Side-chain changes in a minibinder for archaeal Rpo7

The target was the archaeal DNA-directed RNA polymerase subunit Rpo7.

Target sequence: MFVIVEVEEVVGISPKDFGKDLGPVVLSNLKRQYEGSVDEELGYVSLVLEARVDPVGKLMPRDGSTYHRCTFRLLSYFPEPQEVVPGEVVEITDFGCFVRVGPVDGLLHISQITDDFISYDEKNNMLVGRKTGRKLTVGDDVRARVVAVSLSAGGAGKIGLTTRQPYLGKLEWIEEEKAKAVQASVGSG

Starting binder sequence: MNKMYAQLKTEKGTYDLEILGDDKAVEVRVYDLDNPDEEPKVKRFNAEFGKEALKAAVEWVEELEQ

Predicted starting complex, target first:
């Protein structure tokens, strides 16, 4: 889920940027440092939304930079175990598919898609259920549950997904399941 | 056309965002998950699909909350 995180930190201004407006310089430097990064505390940082920099800084003789207190807001993605998330299939493989969730991709392993036998159709680049004939291909909208999250400082995080539960999977499959449930409850009453 | 889904949690609410568009303009749909019977709020932005559109959508949610 995306959240807004406020951070207070001391930031350095390089001598090459002396004489420029501090606001734009600090914002640009923060975007370069944080956008696209993965951090255990901050999550998957998608955007630096805004920054407020103290115009009074300290010059450090060792490198000639000035150091300023800064408060900034980040848009971060924090996947949580058991969270149900929307996503789009971006890649099909013989071991499952990758689903774009927020700013990152999660793995939907072939064993986690359905309780049907799933085969990889290489010619059509899709996954196909043998009993149901259900198909999953690039561009499909899915609803998945997060089952594993591993965030590493300085490295890529890992997100494991499942759709092997009621009312998860490709959106069209979910609508079929809802329609059947409504019909069954009316018919039995 | 490109499409993005985002779930956003603020201090005041939880939202599903749907962003649809291209490099010139996007349409943002905001579903208030705390009031699911309400129709989604819809607005178009002259913004590039991707980071710019997402920023616009988040800022718009914050305006709606005020």
């Amino acid at each position: 889920m995306f959240v807004i995180v406020e951070v207070e930190e001391v930031v350095g201004i390089s001598p090459k940027d002396f004489g420029k407006d501090l606001g734009p310089v600090v914002l640009s430097n923060l975007k370069r440092q944080y956008e696209g990064s993965v951090d255990e505390e901050l999550g998957y940082v998608s955007l630096v939304l805004e920054a407020r920099v103290d115009p009074v800084g300290k010059l450090m003789p060792r490198d000639g930079s000035t150091y300023h207190r800064c408060t900034f807001r980040l848009l971060s993605y924090f996947p949580e175990p058991q969270e149900v998330v929307p996503g789009e299939v971006v890649e099909i493989t013989d071991f499952g598919c990758f689903v774009r969730v927020g700013p990152v991709d999660g793995l939907l392993h072939i064993s986690q898609i359905t309780d049907d036998f799933i085969s990889y159709d290489e010619k059509n680049n899709m996954l196909v259920g043998r009993k149901t004939g259900r198909k999953l291909t690039v561009g499909d909208d899915v609803r998945a549950r997060v089952v594993a999250v591993s965030l590493s400082a300085g490295g890529a995080g890992k997100i494991g997904l499942t759709t092997r539960q009621p009312y998860l999977g490709k959106l069209e499959w979910i609508e079929e399941e809802k329609a059947k449930a409504v019909q069954a409850s009316v018919g039995s009453g | 056309m490109n499409k993005m889904y985002a779930q956003l949690k603020t201090e005041k609410g939880t939202y599903d965002l749907e962003i649809l568009g291209d490099d010139k303009a996007v349409e943002v749909r905001v579903y208030d998950l705390d009031n699911p019977d309400e129709e989604p709020k819809v607005k178009r932005f002259n913004a590039e699909f991707g980071k710019e559109a997402l920023k616009a959508a988040v800022e718009w949610v914050e305006e709606l909350e005020q």

All structures and outcomes described here were computed, and none was measured by experiment.

The first candidate combined Q7S and L54V. The binder's Q7, on its first strand, touched the target's P86 and hydrogen-bonded to the backbones of F2 and V84. The binder's L54, on its helix, rested against the target's F2, L47 and L75. When the pair was modeled, the complex was strongly destabilized, and no reliable binding arrangement emerged. Both side chains had become shorter, and either might have lost its reach. The starting design remained the parent.

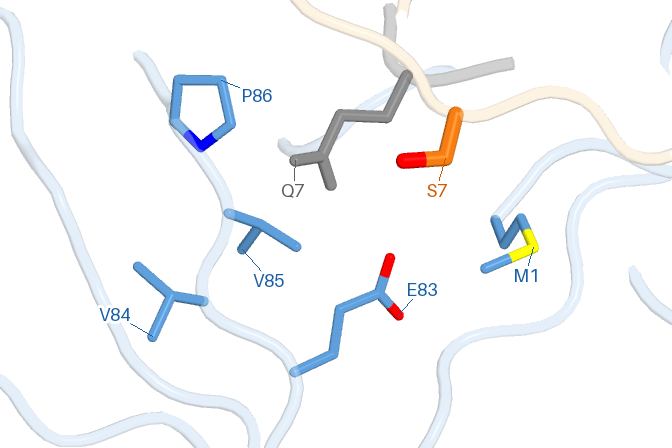
Q7S near the target's M1, E83, V84 and P86, with the old side chain gray, the new one orange and target residues blue. Each close-up shows one of several predicted models, with close polar atoms joined by dashes; the description keeps to bonds found in a majority of the models.

The next candidate paired Q7K, at the same strand position, with E39P, in a binder loop that made no lasting target contact. This form was predicted to grip the target about as tightly as the parent and was not kept. K7 touched the target's M1 and preserved the backbone bond to F2, while P39 stayed off the interface. A bond between backbones can survive a side-chain swap, which may explain the tolerance.

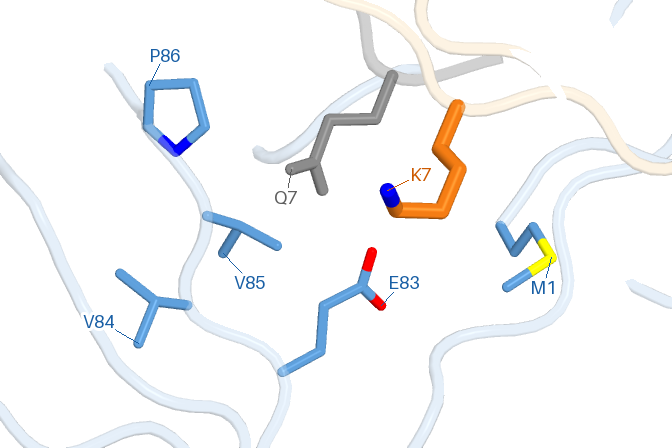
Q7K beside the target's M1, E83, V84 and P86.

E62R replaced a helix glutamate that touched the target's I4 and formed a salt bridge with its R73. The binder's predicted hold loosened, and the change was dropped. The model found no dependable placement, but exchanging an attractive charge pair for two neighboring arginines was a plausible cause.

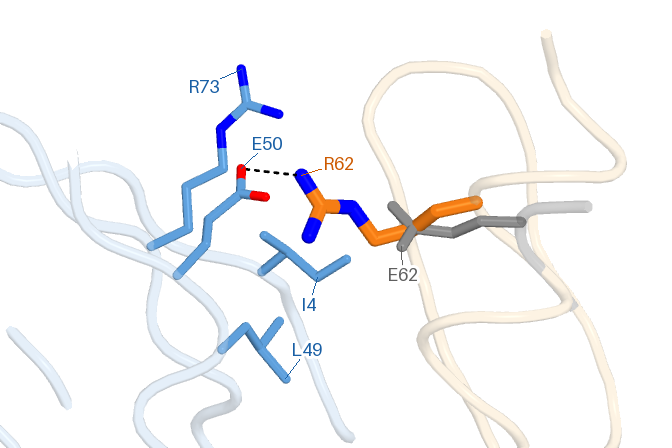
E62R with the target's I4, L49, E50 and R73.

Y5M and L8Y came together on the first strand. Y5 had touched the target's P86 and D141, hydrogen-bonding to the latter, and L8 had touched only F2. The computed verdict was strongly favorable, and this candidate became the parent. M5 retained the P86 contact, while Y8 spread across the target's F2, I4 and L75. The binder's M4 also reached the target's G102, and Q7 reached M1. The aromatic ring probably covered more of the hydrophobic surface, although the gain could not be assigned to either change alone.

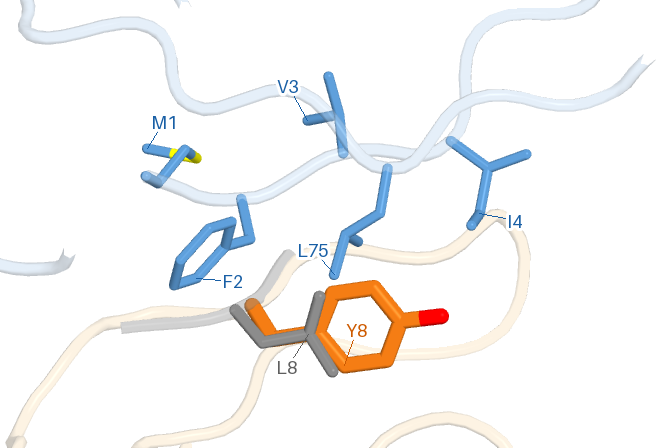
L8Y among the target's F2, V3, I4 and L75.

Q7I and L54I followed. In the new parent, Q7 touched the target's M1 and bonded to the F2 backbone, and L54 still met F2, L47 and L75. In silico, the pair looked like a wash, so the parent stayed. I7 kept its predecessor's contacts and added the target's P86, whereas I54 lost L75. The binder's K3 and M5 also reached the target's E88, and M5 met G87. Small gains and losses may have canceled.

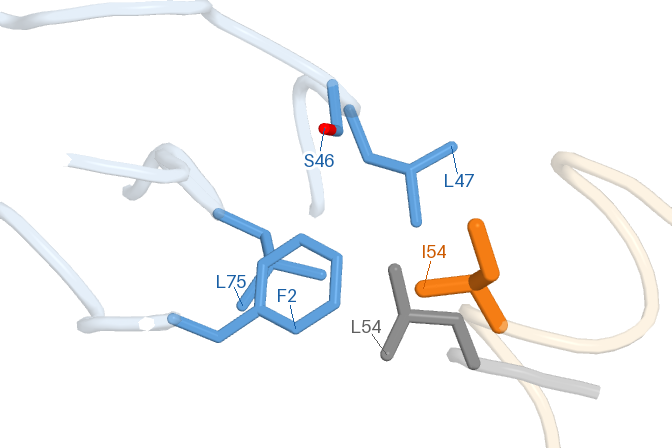
L54I next to the target's F2, S46, L47 and L75.

Another candidate combined Y8W and L54V, replacing two residues that shared the target's F2 and L75. The modeled complex was greatly destabilized, with no convincing docked structure, and the pair was discarded. Tryptophan might have crowded the patch, or valine might have left a gap. L54V had now appeared in two poor candidates, which made it suspect, but it had never been tested alone.

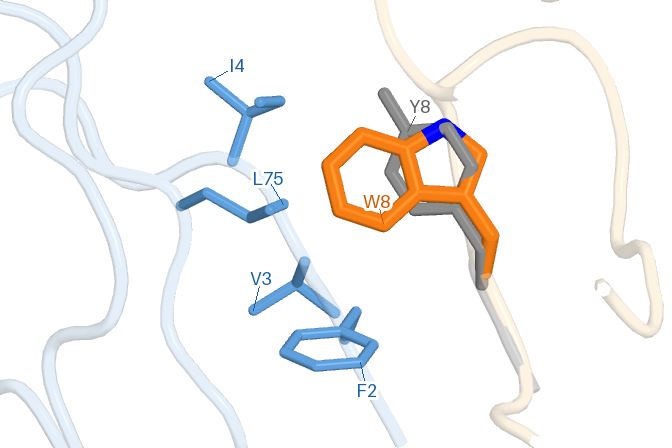
Y8W overlaid on the parent's pose, with the target's F2, V3, I4 and L75.

K51E and E62S altered two charged helix residues. K51 formed a salt bridge with the target's E35 and touched L47, while E62 paired with the target's R73. This form was predicted to grip far less tightly and was set aside. E51 still touched L47 but put a negative charge near E35, and S62 had no persistent partner. The binder's K55 gained contact with the target's L49, but K3 lost its bridge to D141 and M4 left G102. Repulsion and lost charge pairs probably contributed, in unknown proportions.

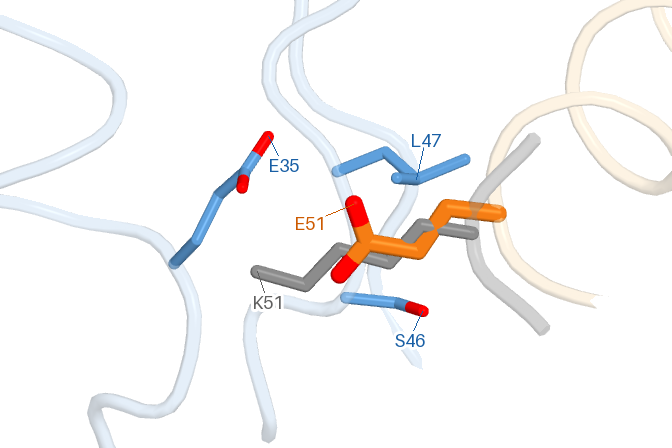
K51E near the target's E35, S46 and L47.

L54H put histidine in place of the leucine lying against the target's F2, L47 and L75. The predicted hold loosened sharply, so the leucine stayed. No trustworthy complex was obtained. A polar ring among these oily side chains would probably give up water without finding good hydrogen-bond partners in return.

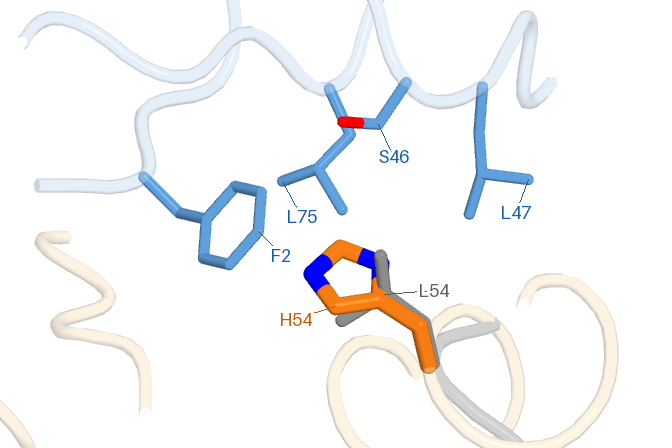
L54H overlaid on the parent's pose, with the target's F2, S46, L47 and L75.

K55L changed a helix lysine that only grazed the target's L47 and L49. The computed verdict was strongly unfavorable, and the parent was retained. L55 brushed the same two residues just as lightly, so the contacts did not explain the result.

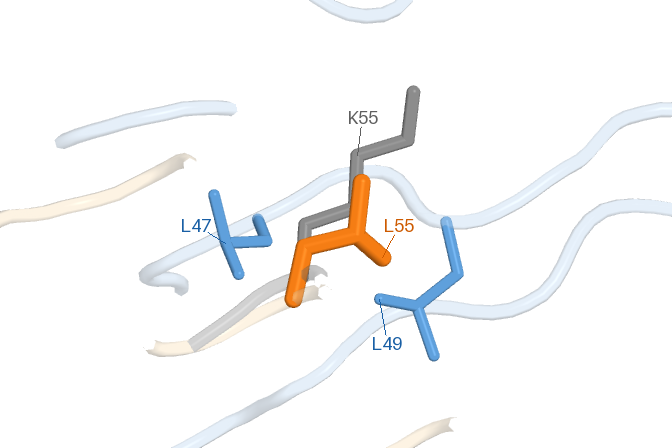
K55L alongside the target's L47 and L49.

K51N replaced the lysine that bridged to the target's E35 and touched L47. In the calculation it made little difference, and it was not adopted. N51 kept the L47 contact and hydrogen-bonded to the target's S46 backbone. The salt bridge therefore seemed replaceable by a neutral polar contact. That suggested the earlier trouble with K51E and E62S came from repulsion or the loss of E62, more than from the missing lysine.

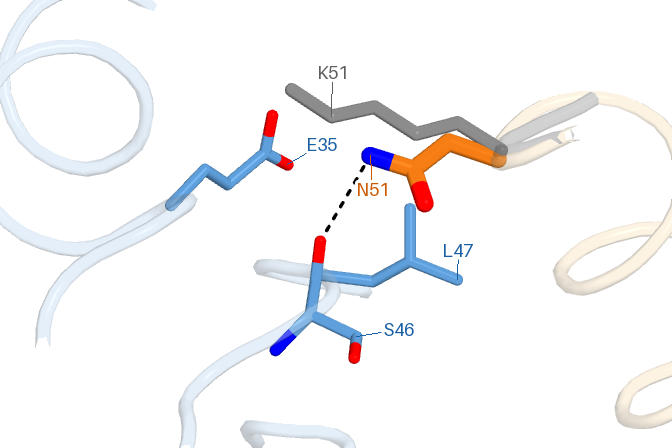
K51N near the target's E35, S46 and L47.

L54W introduced tryptophan where leucine met the target's F2, L47 and L75. The modeled complex was severely destabilized, and the change was rejected. The binder found no credible placement. Tryptophan is largely hydrophobic, so its bulk was the likelier problem. Together with the histidine and isoleucine candidates, this pointed to a site suited to an aliphatic side chain of about leucine's size.

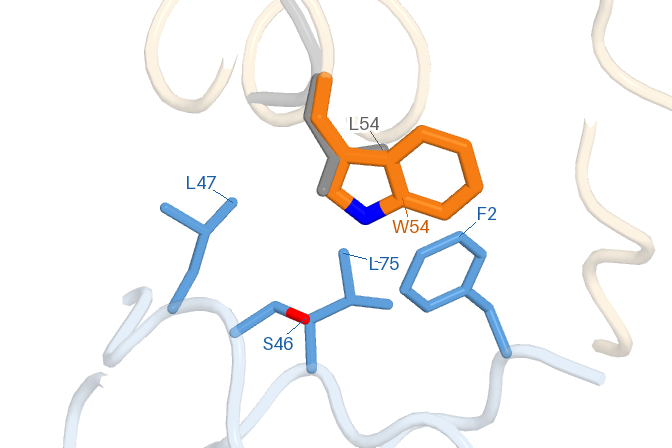
L54W overlaid on the parent's pose, with the target's F2, S46, L47 and L75.

M5Y restored the original tyrosine at a position touching the target's P86, and it came with A6N, where alanine touched the target's F2. This form was predicted to grip much less tightly and was not carried forward. Both new residues kept those contacts. The binder's M4 and Q7 lost the target's G102 and M1, respectively, while T14 gained M1 and K55 gained L49. The larger, more polar side chains may have shifted the strand, but their separate effects remained unknown.

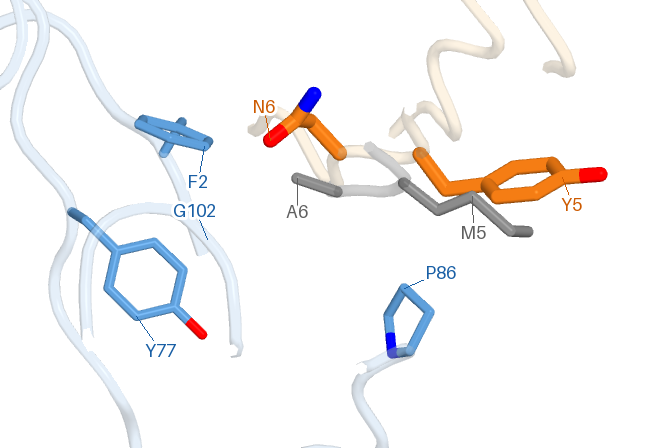
A6N and M5Y with the target's F2, Y77, P86 and G102.

V58D replaced a helix valine resting against the target's L75. The predicted hold weakened drastically, and valine was kept. The model could not settle on a bound arrangement. Burying a carboxylate against leucine is costly because the charge loses its surrounding water, and that was the likely penalty here.

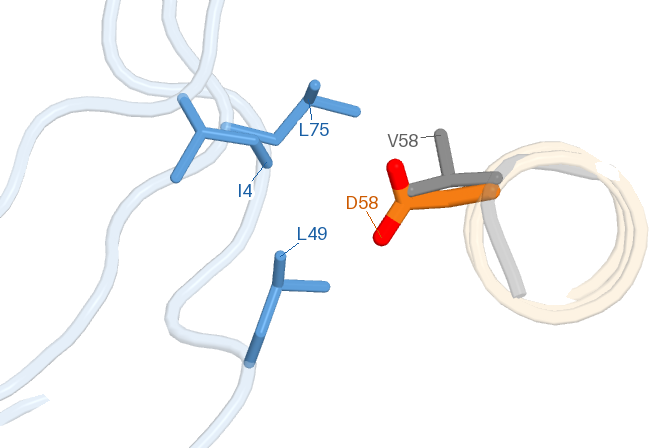
V58D overlaid on the parent's pose, with the target's I4, L49 and L75.

Q7L and K9Q changed two strand residues that each touched the target's M1 and made a backbone bond with F2. The computed verdict was heavily unfavorable, with no reliable complex, and the parent stood. Earlier candidates had tolerated lysine and isoleucine at position 7, which cast some suspicion on K9Q. Leucine could still have fitted differently, so the cause stayed unresolved.

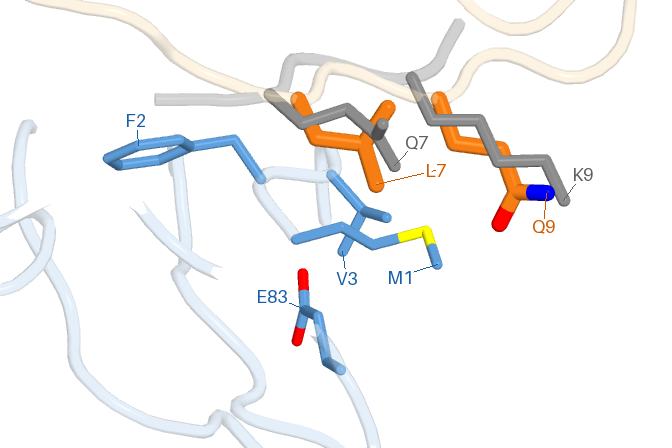
K9Q and Q7L beside the target's M1, F2, V3 and E83.

D16E lengthened an acidic side chain on the binder's second strand that had no sustained target contact. In silico it looked like an upgrade, and this candidate became the parent. E16 touched the target's P86 and formed a salt bridge with R143. The binder's Q7 also traded its contact with the target's M1 for a hydrogen bond to the V84 backbone. One extra methylene apparently brought the same charge within reach of a partner.

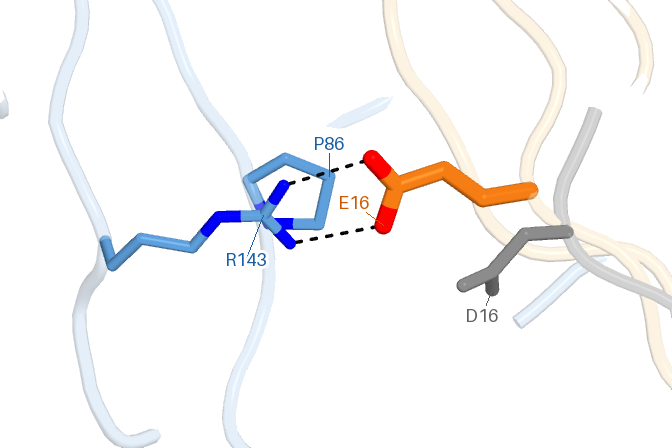
D16E with the target's P86 and R143.

Q7N shortened the glutamine that now touched the target's P86 and bonded to the backbones of F2 and V84. When it was modeled, the complex was stabilized, and the change was kept. N7 preserved both bonds, touched the target's M1 instead of P86, and added a hydrogen bond to E83. The binder's M5 also reached the target's G87 and E88. The shorter amide probably sat at a better distance to engage E83 and V84 together.

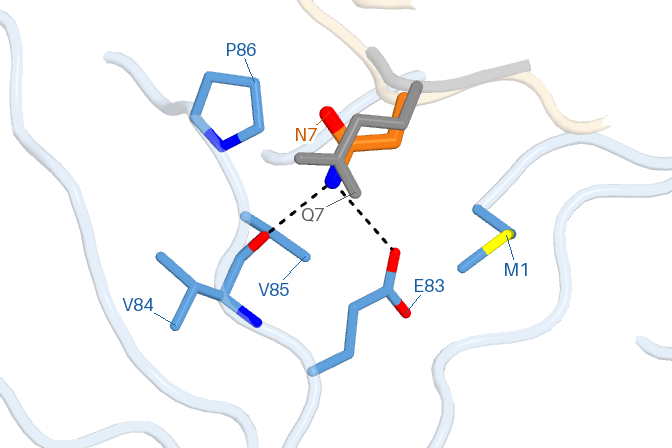
Q7N among the target's M1, E83, V84 and P86.

That candidate was the best overall. It carried Y5M, L8Y, D16E and Q7N, had a confidently modeled interface, and was predicted to bind far better than the starting design.

Final binder sequence: MNKMMANYKTEKGTYELEILGDDKAVEVRVYDLDNPDEEPKVKRFNAEFGKEALKAAVEWVEELEQ

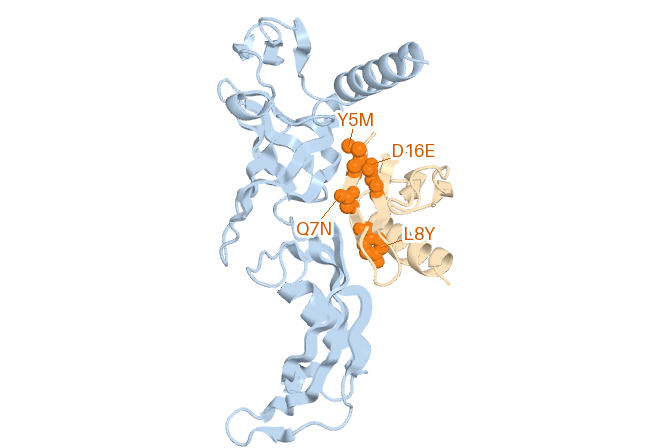
The whole final complex, with the target pale blue, the binder pale orange and the side chains that differ from the start as orange spheres.

The predictions favored a binder whose first strand made backbone bonds to the target's F2 through positions 7 and 9, and to G102 through position 5. They also favored hydrophobic cover for the target's F2, I4, L47 and L75, supplied by the binder's Y8, L54 and V58, with the small A6 against F2. Methionine at position 5, introduced together with Y8, lay along the target's P86, G87 and E88. Around this core, the preferred polar residues were asparagine at 7 for the target's E83 and V84, and glutamate at 16 for R143. The binder's K3 paired with the target's D141, and position 51 accepted lysine or asparagine.

The predictions argued against polar or bulky rings at binder position 54, an acid at 58, arginine at 62 and, for unclear reasons, leucine at 55. Valine at 54, tryptophan at 8, glutamate at 51, serine at 7 or 62, and the pairs M5Y with A6N and Q7L with K9Q also warranted caution, although these changes were only tested in combination.